# Substitutions in a nanobody designed against a DUF4160 protein

The target is a DUF4160 domain-containing protein from Alphaproteobacteria.

Target sequence: MPTVLTIRNIRVAIYTNDHPPPHVHALKGNQAEARFKLNCPEGPVELWDHEGFRLSELNEISAAITDHLGDICRKWREIHG

Starting nanobody, numbered sequentially along the chain: QVQLVESGGGLVQAGDSLRLSCAASGRTDSIKIMAWFRQAPGKEREFVAAIFWDDGSTYYADSVRGRFTISKDNAKNTVNLRMNSLKSEDTAIYYCAALDRLLLLEEQIKRNAAYWGQGTQVTVSS

A model of the two together, with the target as the first chain:
């Protein structure tokens, strides 16, 4: 599972055994997980679902994914495309 | 379709409070976020506050945090903005917006809002 971002103790990764639409998983250990749709190539990054995150954390994750969206979308295509 | 109607605007003095309401009608079951924006003369529409419909989580622009409160009434499909300690800088047309997607960033909400109200004028005299 390639990590595409780390935000303190939150890991954002592309799961290699996933399916379209292009998306990433945000993980806070085993206590929280979220899925974000990328809407490649231009976004907007969209929260799909989550459990265990606070809204402030989800906003931060969404902003970080947005800042790196081009690279993350390219990596999604490399893995799944 | 969703229709949004704002109400509660008016002329007030600095330091006063005011309560805006936004009533949603139509196919409201798809709404995920409701938000308030405002536009002062000669300025771009700017984010004020948002509320996530399912869990009631709220988010505020820095300029209004601590003074404004967004809340919802699920039974009426209504979102409210209680504005305390109003300043002349709060003078604007206030717009209600609704999204059927969970977009968490202010500019994404602005660019991708599915529905907008017609606005309600708030004027704060010094």
């Amino acid at each position: 599972m390639p990590t595409v971002l780390t935000i303190r103790n939150i890991r954002v990764a592309i799961y290699t055994n996933d399916h379209p639409p292009p998306h990433v998983h945000a993980l806070k250990g085993n206590q929280a997980e979220a899925r974000f749709k990328l809407n490649c190539p231009e976004g907007p990054v969209e929260l799909w679902d989550h459990e265990g995150f606070r809204l402030s954390e989800l906003n931060e994750i969404s902003a970080a994914i947005t800042d790196h969206l081009g690279d993350i979308c390219r990596k999604w295509r490399e893995i799944h495309g | 379709q969703v229709q949004l109607v704002e109400s509660g605007g008016g002329l007030v003095q600095a330091g006063d409070s005011l309560r805006l309401s936004c009533a949603a009608s139509g196919r409201t079951d798809s709404i995920k976020i409701m938000a308030w924006f405002r536009q002062a003369p000669g300025k771009e529409r700017e984010f004020v506050a948002a509320i996530f419909w399912d869990d009631g989580s709220t988010y505020y622009a820095d300029s209004v945090r601590g003074r404004f409160t967004i809340s919802k009434d699920n039974a009426k499909n209504t979102v409210n903005l209680r504005m305390n300690s109003l300043k002349s800088e709060d003078t604007a047309i206030y717009y209600c917006a609704a999204l059927d997607r969970l977009l968490l960033l202010e500019e994404q909400i602005k660019r991708n809002a599915a529905y907008w109200g017609q606005g309600t004028q708030v004027t704060v005299s010094s």

All structures and binding changes described here come from computational prediction, not from laboratory measurement.

## CDR3 along the target's strand and helix

The first candidate introduces L102→F into the starting nanobody, which serves as the reference. Binder L102 forms a backbone-to-backbone hydrogen bond with L47, on a strand of the target, and also rests against that residue. Once the substitution is introduced, the predicted interaction weakens. F102 keeps the hydrogen bond but loses the packing, suggesting that a flat, rigid ring fits here less well than a branched aliphatic side chain. Leucine is retained.

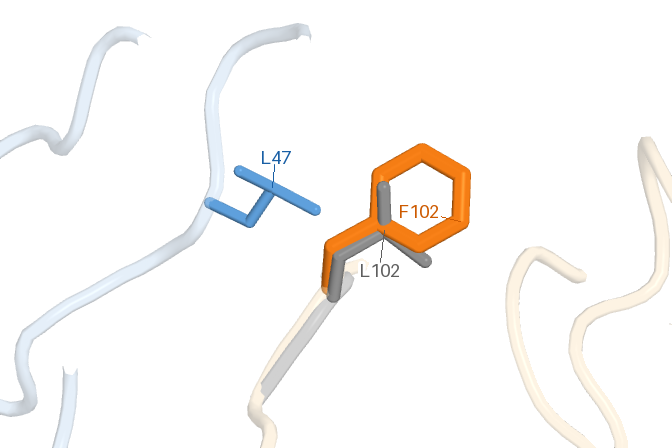
L102→F beside target L47, with the old side chain in gray, the new one in orange and target residues in blue. Only one of the repeated predictions is pictured each time, with dashes for its possible hydrogen bonds; a bond that most other predictions lack is treated as absent in the text.

The next candidate combines L102→F + L105→I + N112→Q. In the reference, L102 meets target L47, L105 lies against S62, A63 and T66 of the target helix, and N112 grazes P44 in a target loop. In this variant, the binder's predicted hold is much weaker, and the complex cannot be modelled reliably. The drop exceeds that of L102→F alone, so the other substitutions probably add to it, though their shares are unknown. The set is discarded.

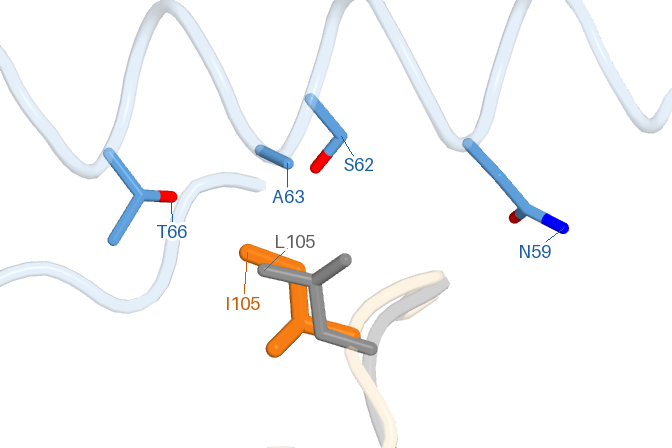
L105→I with target N59, S62, A63 and T66.

R101→K alters a CDR3 arginine that lies against target P44 and E46 and forms a salt bridge with E46. With this substitution, predicted binding gets worse. Lysine still contacts E46, but the salt bridge and the P44 contact disappear. The charge is conserved, so the loss probably reflects the reach and shape of arginine's broad guanidinium group. The reference is unchanged.

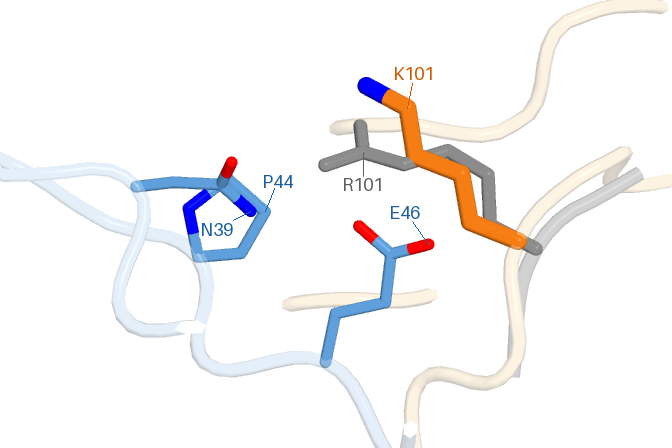
R101→K with target N39, P44 and E46.

T58→V + R101→N + L104→A spans two binder loops. T58 in CDR2 only brushes target L55, R101 pairs with target E46, and L104 nestles among target L47, L58, N59 and S62, between strand and helix. Once these substitutions are introduced, the predicted interaction weakens sharply, leaving no dependable binding arrangement. Removing the positive charge and truncating a well-enclosed leucine could each be costly, but their effects cannot be separated. None is kept.

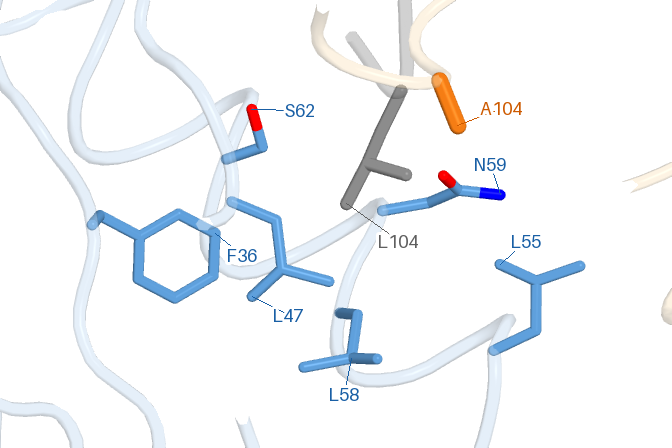
L104→A, laid onto the earlier design's pose, with target F36, L47, L55, L58, N59 and S62.

L103→K replaces a CDR3 leucine that leans on target P44 and E46. In the L103→K variant, the computed hold is far weaker, and the binder's placement becomes uncertain. A lysine near a glutamate might look attractive, but leucine probably contributes by covering the proline ring and the aliphatic part of E46. A charged group is costly to strip of water in such a setting. L103 stays.

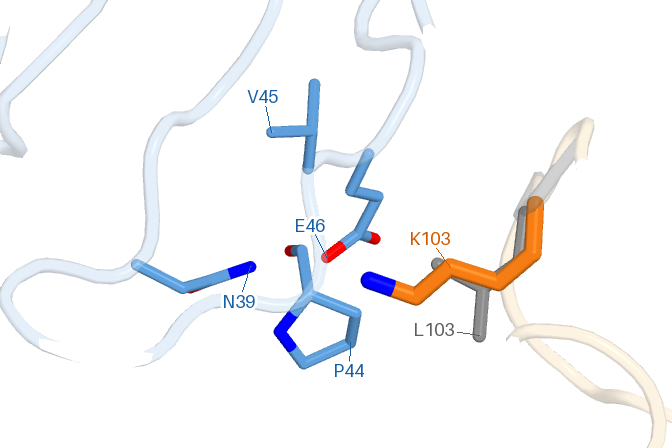
L103→K, laid onto the earlier design's pose, with target N39, P44, V45 and E46.

L105→H changes the binder leucine that covers target S62, A63 and T66. Here, predicted binding gets much worse, and no trustworthy complex emerges. These small residues likely form a shallow patch on the helix that suits leucine's nonpolar shape better than a flat, polar imidazole. The substitution is rejected.

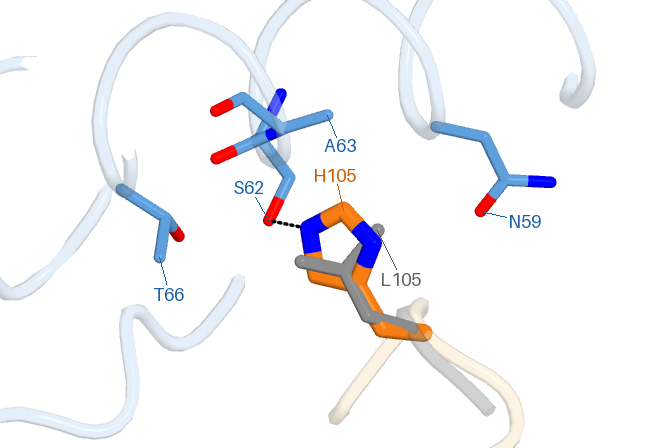
L105→H with target N59, S62, A63 and T66.

## CDR2 and CDR3 around target L55, E46 and P44

F52→R replaces a CDR2 phenylalanine that sits against L55 of the target helix. Once arginine is introduced, the modelled interaction weakens greatly. R52 loses the L55 contact and makes only glancing contact with target L47 and H50. A charged, flexible side chain is probably a poor cover for this hydrophobic surface, and F52 is retained.

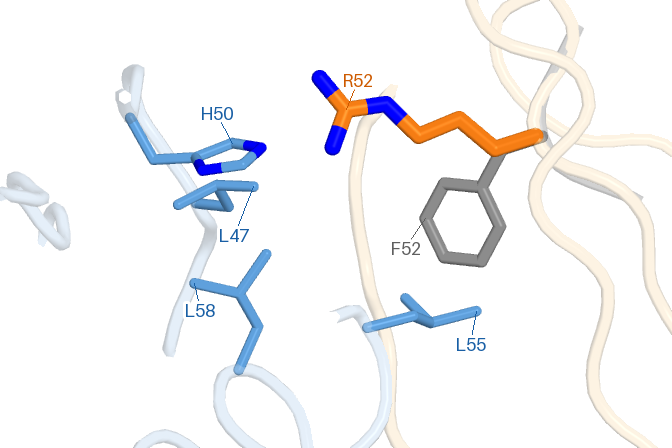
F52→R with target L47, H50, L55 and L58.

The next candidate carries Y59→F + R101→K + Q108→D. Binder Y59 in CDR2 lightly touches target L55 and N59, R101 contacts target P44 and forms the salt bridge with E46, and Q108 in CDR3 rests on P44 while hydrogen bonding to target T66. In this variant, the predicted hold is stronger, and all three substitutions enter the reference.

F59 now settles against L55, K101 contacts E46 without the salt bridge, and D108 keeps P44 but gives up the bond to T66. Elsewhere, binder L104 gains a backbone hydrogen bond to target N59, and binder N112 moves into firmer contact with P44. Removing the tyrosine hydroxyl may allow closer hydrophobic packing, but no single substitution can be credited. Because R101→K alone is unfavorable, the gain probably comes from the others or from the combination.

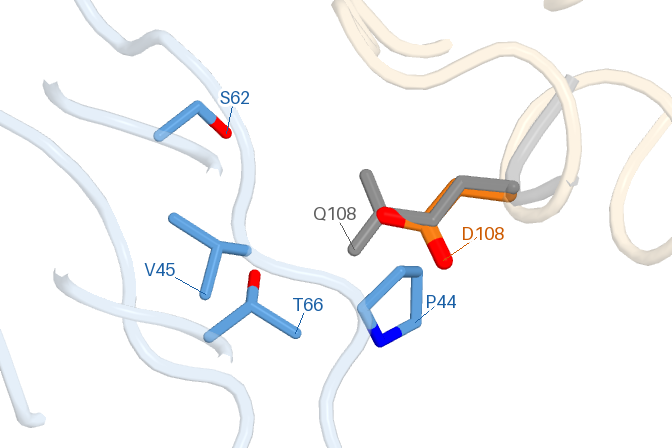
Q108→D with target P44, V45, S62 and T66.

K101→L replaces the binder lysine that now lies against target E46. With leucine in its place, predicted binding gets worse. L101 still contacts E46, so packing alone appears insufficient. A positive charge near the glutamate probably helps even without a defined salt bridge, and the reference keeps K101.

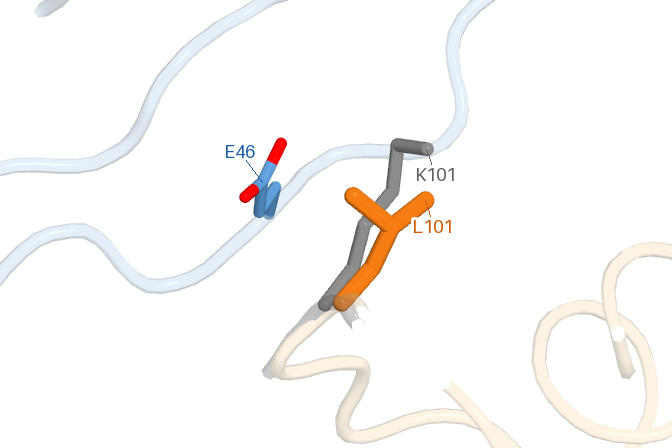
K101→L beside target E46.

K101→Y places an aromatic residue at the same E46-facing position. Once tyrosine is introduced, the predicted interaction weakens markedly, and the binder has no well-defined position on the target. Tyrosine removes the charge, as leucine does, and its rigid bulk may account for the larger penalty. It is not adopted.

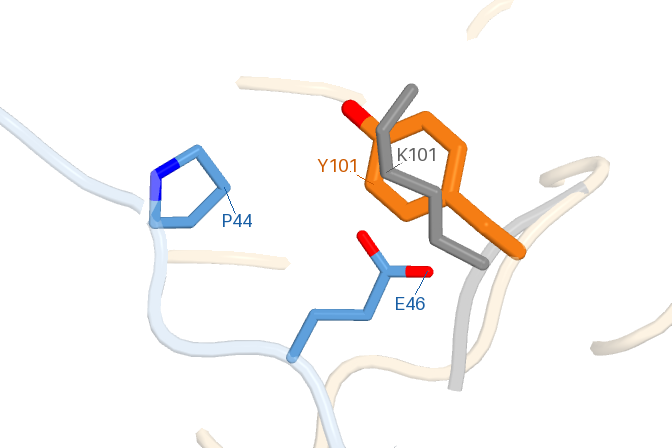
K101→Y with target P44 and E46.

N112→F changes a CDR3 asparagine that rests against target P44. In the N112→F variant, the expected hold is essentially unchanged. Phenylalanine contacts the same proline and finds no new partner, suggesting a tolerant edge position where extra hydrophobic surface adds little. The reference keeps N112.

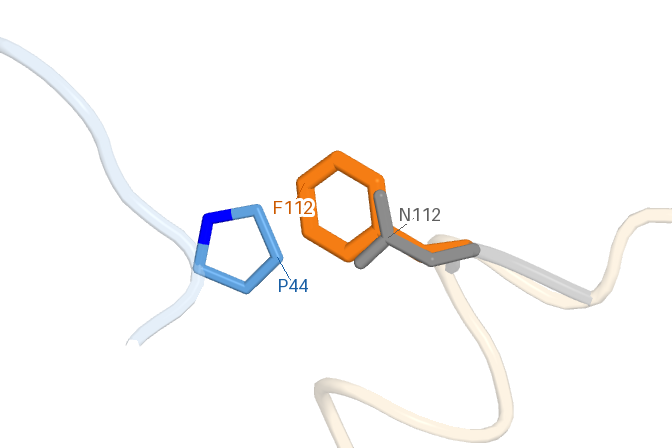
N112→F beside target P44.

K101→I + L105→G + D108→E alters CDR3 at several points. In the current reference, K101 meets target E46, L105 covers target A63 and T66, and D108 lies against target P44. For this combination, predicted binding gets much worse, with no reliable model of the complex. Loss of the charge at 101 and of the whole side chain at 105 are both plausible causes, while the effect of lengthening the acid at 108 is unresolved. The set is dropped.

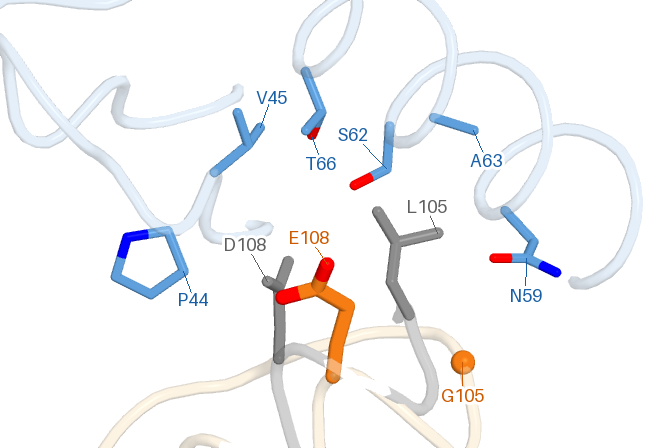
L105→G and D108→E with target P44, V45, N59, S62, A63 and T66.

## The helix face and the surrounding binder loops

T58→S removes a methyl group from a CDR2 residue that only skims target L55. Once serine is introduced, the predicted interaction strengthens, and this candidate becomes the reference. S58 makes the same marginal contact, so the contacts do not explain the gain. Losing the β-branch may let the loop adjust, although this is conjecture.

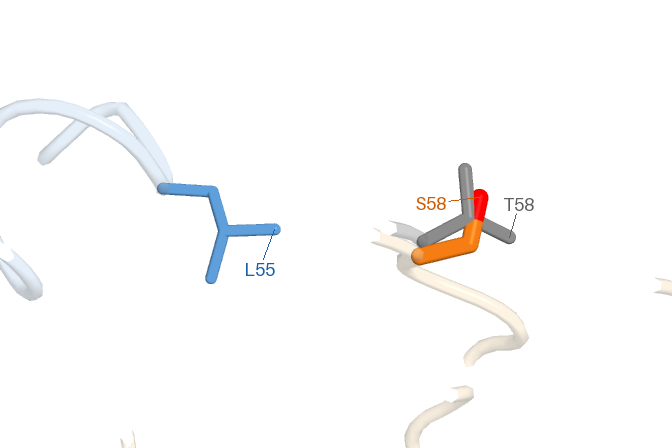
T58→S beside target L55.

L105→F enlarges the CDR3 residue that lies across target S62, A63 and T66. In the L105→F variant, the computed hold is much weaker. The ring reaches S62 and A63 but loses T66, and neighboring binder L104 loses its contact with S62. Taken with the histidine result, this suggests that the patch requires a particular shape as well as hydrophobicity. Leucine remains.

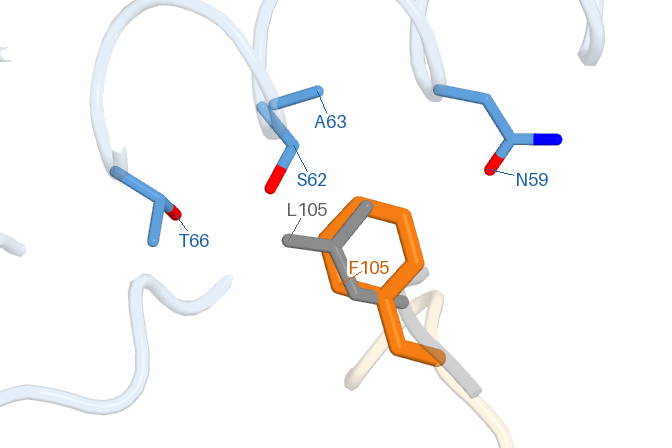
L105→F with target N59, S62, A63 and T66.

I33→E changes a CDR1 residue that has no consistent contact with the target. With glutamate here, predicted binding gets better, and the substitution joins the reference. E33 also lacks a stable target contact, but binder F52 now lies against target L47 and binder S57 against target L55. The effect is probably indirect, perhaps through the positioning of CDR2.

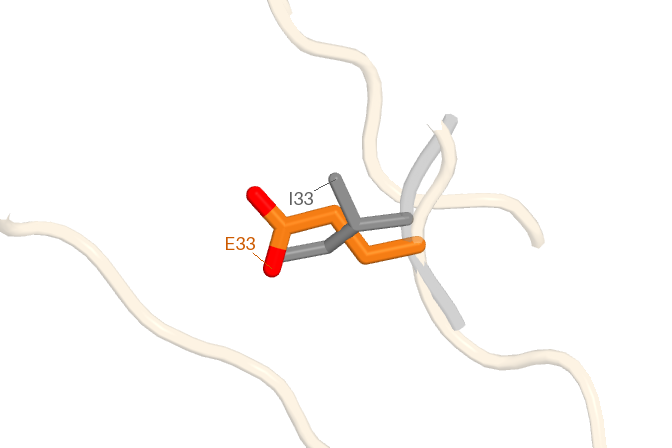
I33→E, with no target residue close enough to be drawn.

F52→L + S57→N + F59→R alters the contact surface of CDR2. Binder F52 rests on target L47 and L55, while binder S57 and F59 both meet L55. Once these substitutions are introduced, the predicted interaction weakens. L52 and N57 only graze L55, although R59 stays against it. Binder L104 also loses its contact with L47 and its backbone hydrogen bond to target N59. A looser fit around L55 may thus disturb CDR3, but no substitution is isolated, and the reference stands.

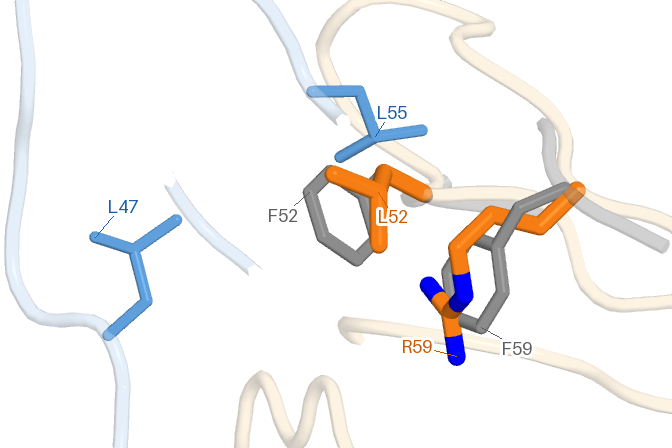
F52→L and F59→R with target L47 and L55.

## The resulting design and the target's preferences

The best design carries I33→E + T58→S + Y59→F + R101→K + Q108→D. It is predicted to bind far better than the starting nanobody, and its interface is modelled with confidence.

Final sequence: QVQLVESGGGLVQAGDSLRLSCAASGRTDSIKEMAWFRQAPGKEREFVAAIFWDDGSSFYADSVRGRFTISKDNAKNTVNLRMNSLKSEDTAIYYCAALDKLLLLEEDIKRNAAYWGQGTQVTVSS

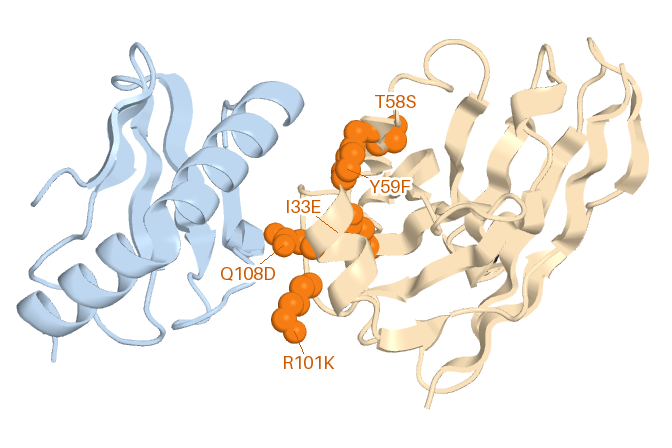
The whole final complex, with the target in pale blue, the binder in pale orange and side chains that differ from the start as orange spheres.

The predictions favor a run of leucines at binder positions 102–105. L102 joins the target strand at L47 through both backbone and side chain, and L103 covers target P44 and E46. L104 fills the space between strand and helix and hydrogen bonds through its backbone to target N59, while L105 fits the helix patch at S62, A63 and T66. Phenylalanine at 102, lysine at 103, and histidine or phenylalanine at 105 are each disfavored. The case for L104 rests mainly on its contacts, since it is never replaced alone.

Opposite target E46, the predictions favor a long, positively charged side chain at binder position 101, and disfavor leucine and tyrosine. Arginine outperforms lysine in the only direct comparison, although the best design carries lysine. Near target P44, binder position 112 accepts either asparagine or phenylalanine, and aspartate at 108 is compatible with the improved interface without the hydrogen bond to T66.

Around target L55 and L47, the predictions favor hydrophobic cover from CDR2, supplied in the best design by F52 and F59 with the small S57 alongside. Arginine at 52 is strongly disfavored. Serine at binder position 58 and glutamate at 33 each improve predicted binding with little or no direct contact. Overall, the favored binder preserves the leucine core and the positive charge near E46, and makes its adjustments in the residues around them.